# Antibody mutations against the small subunit of a glycerol dehydratase reactivation factor

The binder, an antibody Fv, covered a surface of loops and adjoining helices on the small subunit of the glycerol dehydratase reactivation factor from Thermincola. Charged side chains lay there among small and nonpolar ones.

Target sequence: MNMEQELERRPVISLLRPRGLDADRKFSKLVSAIKAGMEEESVPWLEGEEEGALSAAELALRGARQSRLGVGIGIDPACSIAVYFNRGENSEPLFLLSADWASEKVARLVGTNAARLVKKIPFKDLAGLGHKQ

Starting heavy and light chains: VH: DVQLQESGPSLVKPSQTLSLTCSVTGDDDTDLRLSWIRKFPGNRLEYMGYVKYGDPPFYNPSLKSRISITRDTSKNQYYLDLNSVTTEDTATYYCANGSLDYWGQGTLVTVSA VL: DIVLTQSPATLSVTPGNSVSLSCRASQSISYKLHWYQQKSHESPRLLIKFAKFRVSGIPSRFSGSGSGTDFTLSINSVETEDFGMYFCQQSETKNLTFGGGTKLEIK

The predicted pose of the binder on its target:
Amino acid sequence: MNMEQELERRPVISLLRPRGLDADRKFSKLVSAIKAGMEEESVPWLEGEEEGALSAAELALRGARQSRLGVGIGIDPACSIAVYFNRGENSEPLFLLSADWASEKVARLVGTNAARLVKKIPFKDLAGLGHKQ
Amino acid sequence: DVQLQESGPSLVKPSQTLSLTCSVTGDDDTDLRLSWIRKFPGNRLEYMGYVKYGDPPFYNPSLKSRISITRDTSKNQYYLDLNSVTTEDTATYYCANGSLDYWGQGTLVTVSA
Amino acid sequence: DIVLTQSPATLSVTPGNSVSLSCRASQSISYKLHWYQQKSHESPRLLIKFAKFRVSGIPSRFSGSGSGTDFTLSINSVETEDFGMYFCQQSETKNLTFGGGTKLEIK
Repeated sequence: MNMEQELERRPVISLLRPRGLDADRKFSKLVSAIKAGMEEESVPWLEGEEEGALSAAELALRGARQSRLGVGIGIDPACSIAVYFNRGENSEPLFLLSADWASEKVARLVGTNAARLVKKIPFKDLAGLGHKQ
Repeated sequence: DVQLQESGPSLVKPSQTLSLTCSVTGDDDTDLRLSWIRKFPGNRLEYMGYVKYGDPPFYNPSLKSRISITRDTSKNQYYLDLNSVTTEDTATYYCANGSLDYWGQGTLVTVSA
Repeated sequence: DIVLTQSPATLSVTPGNSVSLSCRASQSISYKLHWYQQKSHESPRLLIKFAKFRVSGIPSRFSGSGSGTDFTLSINSVETEDFGMYFCQQSETKNLTFGGGTKLEIK
């Protein structure tokens, strides 16, 4: 069994992003912050790139469907961030944060809360800032 | 956030080397890709190339034999050198980050005898 | 090189009306098309990246659409501050290229 087949069998959170944003520093910093949040909670993740102009919500849904943990995170070129938990017929993301609210601190909390969803422990408070919008 | 400012001469004689500096503030430049773009009279924009730490530079093939883009990490400055200029090189020169969402103010360089 | 052709070259519009600006690529660039505004004596300002993603701080009257070779920038209810030049730019290749521009002017 090769390494890629082994990784496909691992239960991980799926973080999906669009292809072609390697020169965008703000985007890269937000992705790194999401990863840091998951790392701090000791939940494994796998990052993937998607073709096309998919929204954060579309990316997160696709990630959740690929994830054996049922948890997907999407970030789009505008730096909106979404989290899906795949519980069958769920049609809306668990979290959706618009670009106006996307900061490294908030992105880190998104990663933390995605990991806490997996561990079934209470979320850290996002201070309600993007939660209701 | 990144703040960029071009500096250098506004007048250069034909056959000389055009040398411009881009001063960068406001961000860690470890992964910064710094681009040069010029705008000709008549509103045509031309991408000139970029430099990024740790990678080979990229140069527009139309300029390949004449262009050099370099970096001074100690001063957080980037340089454009364009050799053997002609009046066709008269343009406003901009530096910008890699995703081209932060641009300097631009500097007009006239090439004239 | 990938050639981007913008049309029309000039678009005259009365404030309050809506307009669409076209950008066509000589080959597919997927969704890697970006839109800029440039007013007289100013640097280009990024409006839309990756075909349809509005940059933070850009008014919602600006929107983008398209993929492959055909792209559109739409301005709903043009305001007086919107007049100026509009450029498209592709990032499919390292040798970035720009369209020739569309001048949006008052009529």

Antibody residues are labelled heavy or light and numbered sequentially along each chain; unlabelled residues belong to the target. All structures were computed, and every change in binding reflects how a prediction model rated the mutant's interface, with nothing measured. Each mutant was made from, and compared with, the best design so far, called the template.

## Light CDR2 and heavy CDR1

Arginine in place of light Lys52 was predicted to leave binding about the same. Both residues lay against Ala53 and hydrogen-bonded to its backbone. Arginine also reached Glu58, but this salt bridge brought no clear benefit, and the starting design remained the template.

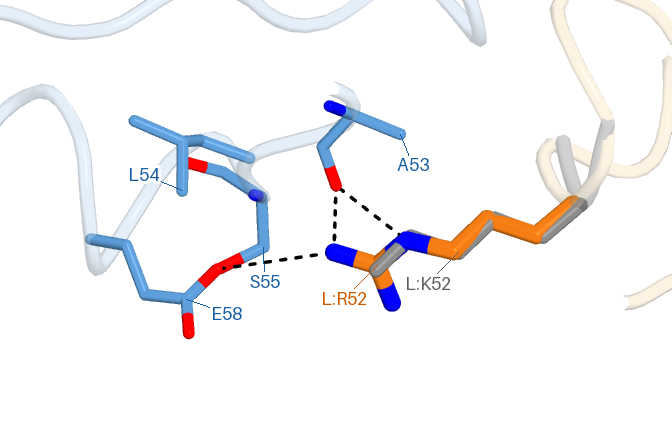
Arginine in place of light Lys52, near Ala53 and Glu58, with the old side chain gray, the new one orange and target residues blue. Throughout, dashed lines are the polar contacts of just the one model drawn; a bond that most other predictions lack is treated as absent in the text.

Glutamine in place of heavy Asp29 was predicted to weaken binding and was dropped. Either side chain only grazed Arg25, so direct contacts did not explain the loss. Removing a negative charge near Arg25 and Lys29 may have reduced longer-range attraction.

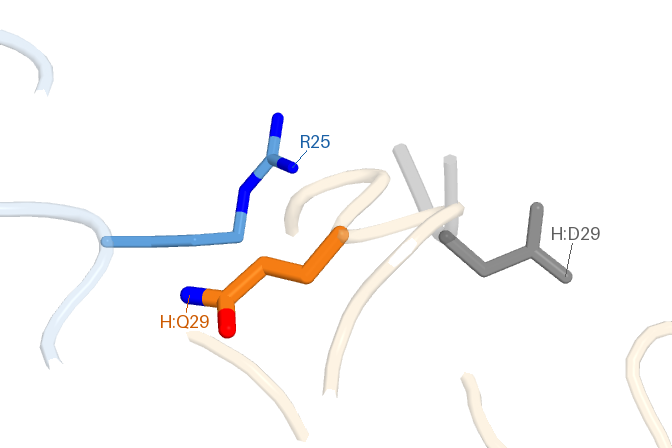
Glutamine in place of heavy Asp29, near Arg25, with the old binder laid onto the new pose.

## The first loops of both chains and light CDR2

The next mutant combined serine in place of heavy Asp28, aspartate in place of light Tyr31 and arginine in place of light Lys52. Its predicted affinity was higher, and it became the template. Heavy position 28 had no lasting target contact with either residue. Light Tyr31 had rested on Glu51, Gly52 and Ala53 and hydrogen-bonded to the Arg19 backbone. The smaller aspartate instead touched Ala53 and bonded to its backbone, despite lying near the like-charged Glu51. Light Arg52 again paired with Glu58.

Nearby, Glu51 gained a hydrogen bond from light Ser30 and a salt bridge from light Lys32, while Lys29 switched partners from heavy Asp27 to heavy Asp29. Trimming the tyrosine may have let the light loop engage Glu51, but no single mutation could be credited.

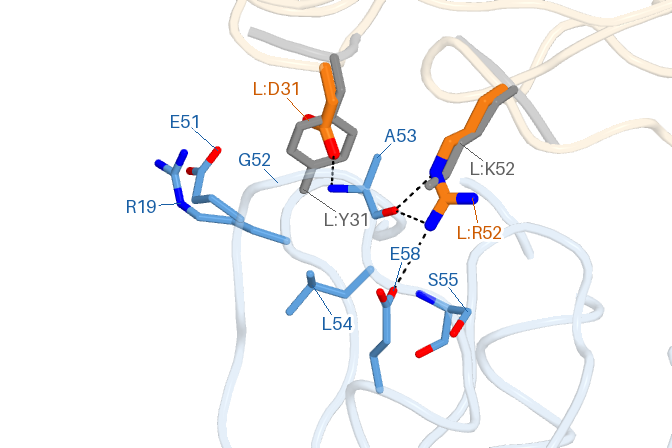
Aspartate in place of light Tyr31 and arginine in place of light Lys52, with Arg19, Glu51, Ala53 and Glu58.

## The heavy chain along Ala23 to Lys29

With alanine in place of heavy Ser99, predicted affinity was essentially unchanged, and serine was kept. Both small residues sat against Asp24, suggesting that the hydroxyl was dispensable. Heavy Asp29 lost its salt bridge to Lys29, while heavy Asp101 no longer lay close to the like-charged Asp24, changes that may have offset each other.

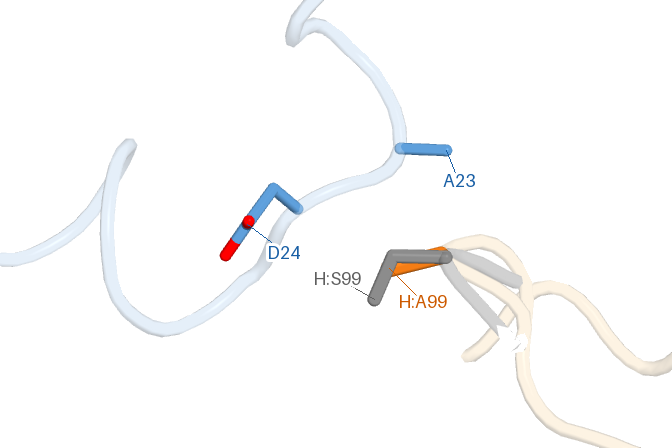
Alanine in place of heavy Ser99, beside Ala23 and Asp24.

Arginine in place of heavy Asp27 was predicted to impair binding severely and was discarded. In the template, the aspartate formed a salt bridge with Arg25; the mutant could not be placed reliably on the target. Reversing the charge probably turned attraction to this basic helix into repulsion.

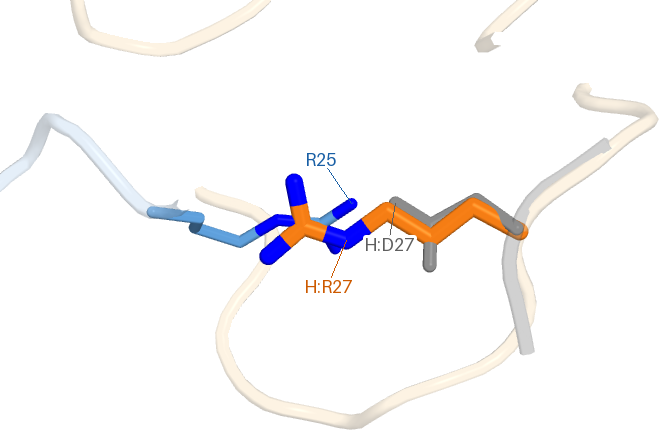
Arginine in place of heavy Asp27, near Arg25, with the mutant laid onto the template's pose.

Glutamate in place of heavy Asp29 was expected to bind about as well as the template, which stayed. Like aspartate, it leaned on Arg25 and formed salt bridges with Arg25 and Lys29, and heavy Asp27 regained its bridge to Lys29. Together with the earlier glutamine, this suggested that charge mattered more than length here.

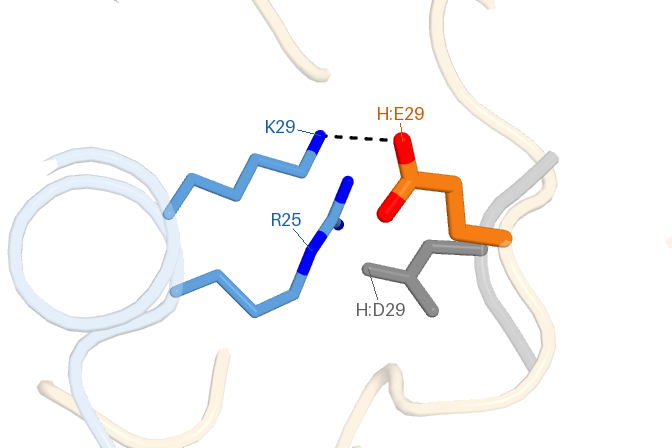
Glutamate in place of heavy Asp29, with Arg25 and Lys29.

Glutamine in place of heavy Arg33 made little difference to predicted binding and was not retained. The arginine had rested against Ala23, which the shorter glutamine only brushed, and light Asp31 no longer sat close to Glu51. The Ala23 contact apparently contributed little.

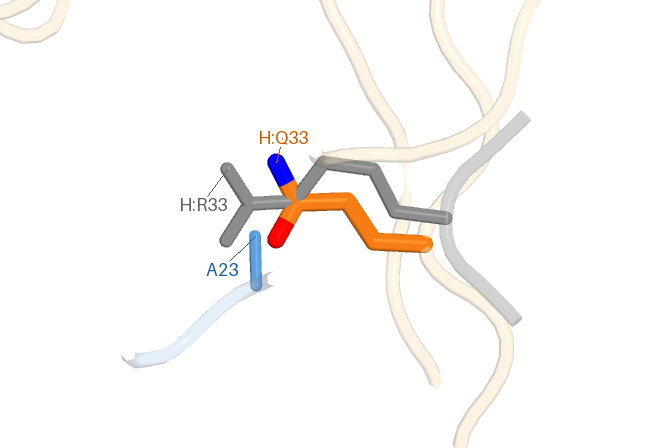
Glutamine in place of heavy Arg33, beside Ala23.

## Heavy CDR1 and CDR2 with light CDR2

A mutant with glutamate in place of heavy Arg33, lysine in place of heavy Tyr53 and lysine in place of light Arg52 was expected to be a much weaker binder and was set aside. The glutamate scarcely reached Ala23, and heavy position 53 had no stable contact before or after. Light Lys52 kept the contacts with Ala53 but lost Glu58. Lys29 passed from heavy Asp29 back to heavy Asp27, and both light Ser30 and light Asp31 disengaged from Glu51.

Because lysine and arginine had been interchangeable at light position 52 in the starting design, suspicion fell on the heavy mutations, although neither was tested alone.

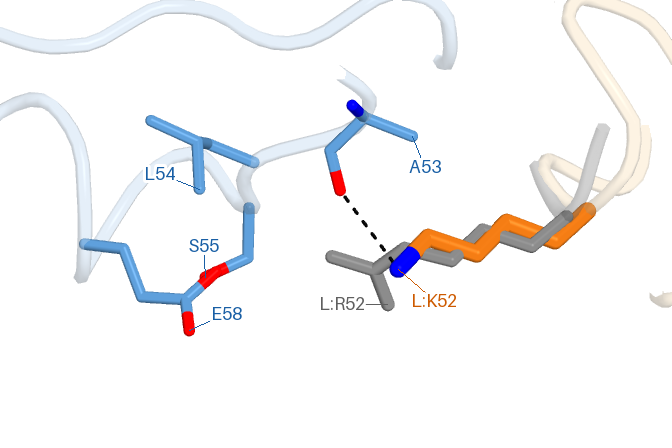
Lysine in place of light Arg52, with Ala53, Leu54, Ser55 and Glu58.

## Light CDR1 and CDR3 near Arg19

Methionine in place of light Lys32 left predicted affinity roughly level, so the template was unchanged. It traded the salt bridge with Glu51 for packing against Arg19 and Gly20, and light Glu92 gained a salt bridge to Arg19. Light Asp31 was no longer close to Glu51, and light Ser56 lost its hydrogen bond to Asp100. Gains and losses seemed to balance.

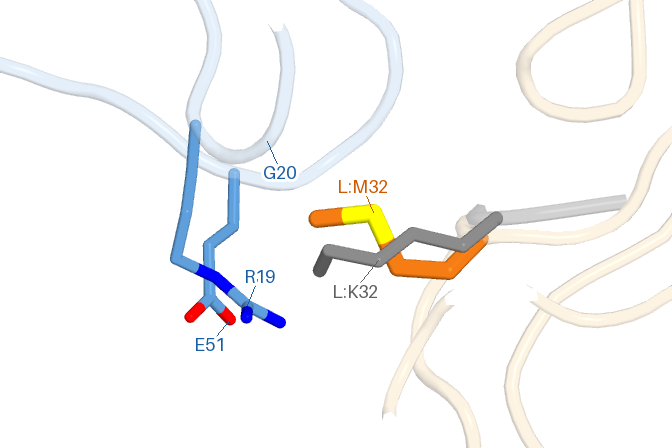
Methionine in place of light Lys32, among Arg19, Gly20 and Glu51.

Proline in place of light Asn95 was predicted to strengthen binding, and this mutant became the template. Neither residue held a contact with the target, but light Lys32 now packed against Arg19 and light Glu92 formed a salt bridge with it. Proline restricts the backbone, so it may have steadied light CDR3 in a shape suited to Arg19.

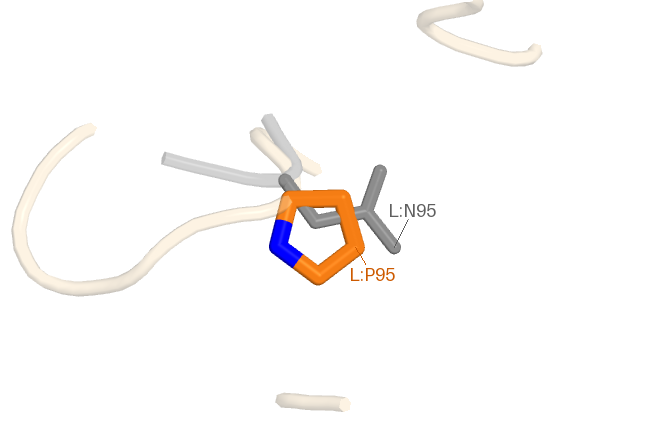
Proline in place of light Asn95, with no target residue close enough to be drawn.

## Contacts around Arg25, Ala53 and Pro77

Isoleucine in place of heavy Asp29, tyrosine in place of heavy Asp31 and tryptophan in place of light Phe53 were together predicted to weaken binding greatly, and none was kept. In the template, heavy Asp29 paired with Arg25 and heavy Asp31 rested against it, while light Phe53 lay across Ala53, Ser55, Asp76, Pro77 and Ala78. No dependable model of the mutant complex emerged. Losing two acids beside Arg25, crowding the phenylalanine's site with a larger ring, or both could have been responsible.

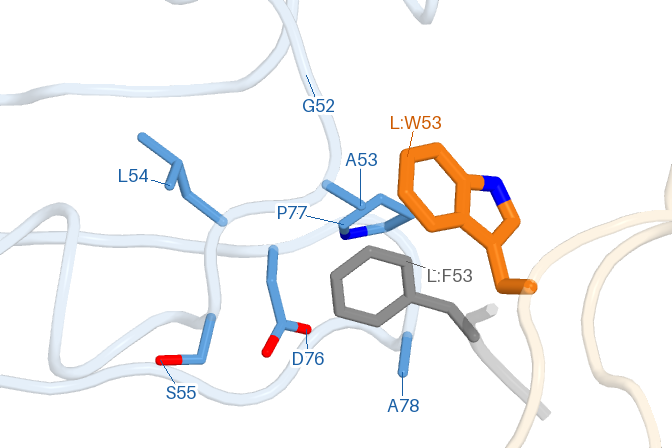
Tryptophan in place of light Phe53, with Ala53, Ser55, Asp76, Pro77 and Ala78.

With tyrosine in place of light Ser30, tyrosine in place of light Asp31 and arginine in place of light Lys49, predicted affinity was far lower, and the template stood. Light Ser30 had hydrogen-bonded to Glu51 and light Asp31 to the Ala53 backbone. Light Lys49, a framework residue, had paired with Asp24 and bonded to the Pro77 backbone. The mutant's placement was too uncertain to assign new contacts. Tyrosine had been accommodated at light position 31 in the starting design, so two adjacent rings or the bulkier arginine were plausible, though unseparated, causes.

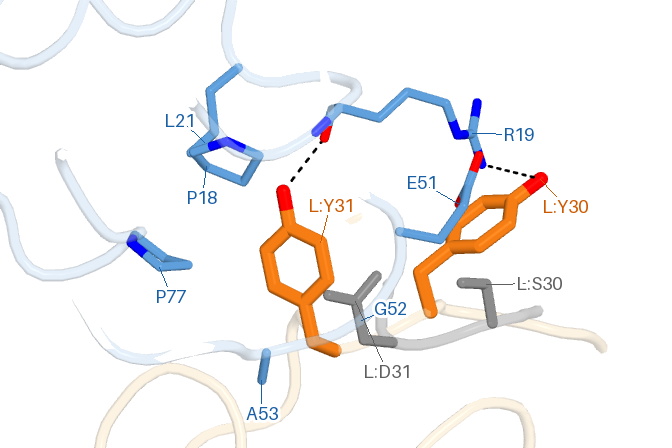
Tyrosine in place of both light Ser30 and light Asp31, with Arg19, Glu51, Gly52 and Ala53.

## Light CDR3 and CDR2

Tyrosine in place of light Leu96 had no clear effect on predicted binding and was not carried forward. Neither side chain engaged the target consistently. Light Asp31 gained contact with Gly52 and light Ser56 lost its bond to Asp100, with little apparent net effect.

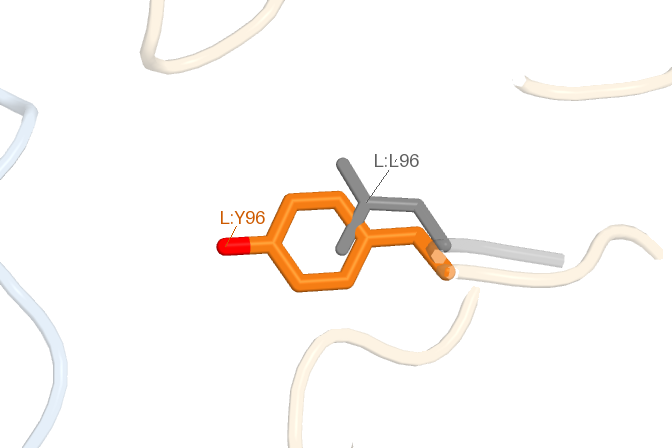
Tyrosine in place of light Leu96, with no target residue near enough to be shown.

Leucine in place of light Ala51 was predicted to improve binding and was adopted. The alanine had made no sustained contact, whereas leucine reached Ala53, probably adding nonpolar packing. The gain came despite the loss of the bond between light Ser56 and Asp100.

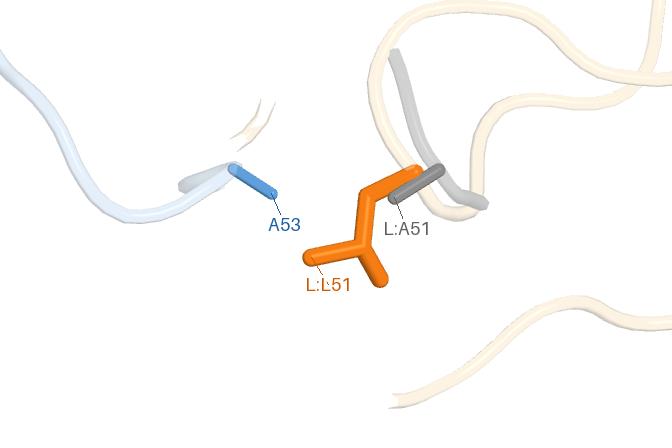
Leucine in place of light Ala51, beside Ala53.

## The resulting interface

The leucine mutant was the best design overall, with a confidently modelled interface and a predicted affinity far above that of the start. It carried heavy Ser28 and light Asp31, Leu51, Arg52 and Pro95.

Final heavy and light chains: VH: DVQLQESGPSLVKPSQTLSLTCSVTGDSDTDLRLSWIRKFPGNRLEYMGYVKYGDPPFYNPSLKSRISITRDTSKNQYYLDLNSVTTEDTATYYCANGSLDYWGQGTLVTVSA VL: DIVLTQSPATLSVTPGNSVSLSCRASQSISDKLHWYQQKSHESPRLLIKFLRFRVSGIPSRFSGSGSGTDFTLSINSVETEDFGMYFCQQSETKPLTFGGGTKLEIK

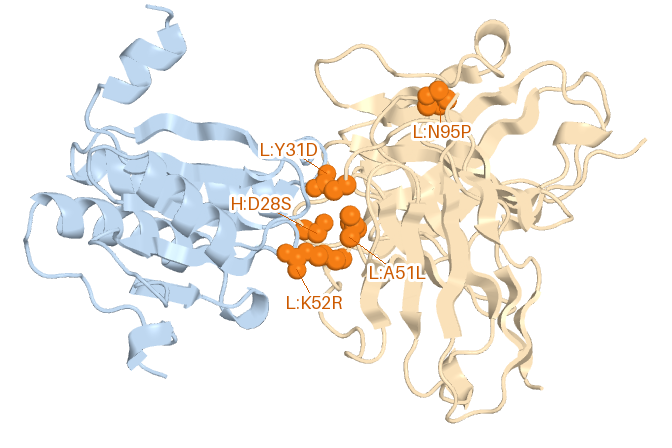
The final complex, with the target pale blue, the binder pale orange and side chains that differ from the start as orange spheres.

The predictions favored close packing around Ala53, with leucine at light position 51 and backbone hydrogen bonds from light Asp31 and from arginine or lysine at light position 52. Light Phe50 and Phe53 covered the patch around Pro77, and light Lys49 paired with Asp24, although none of these three was varied alone. Light Ser30, Lys32 and Glu92 engaged Glu51 and Arg19, apparently helped by proline at light position 95; methionine also served at light position 32.

Facing Arg25 and Lys29, the predictions favored an acidic heavy CDR1, with aspartate at position 27 and either acid at position 29. They argued against reversing or removing those charges and, less specifically, against combining several bulky or charge-changing mutations at the interface. An extra salt bridge alone did not ensure higher predicted affinity.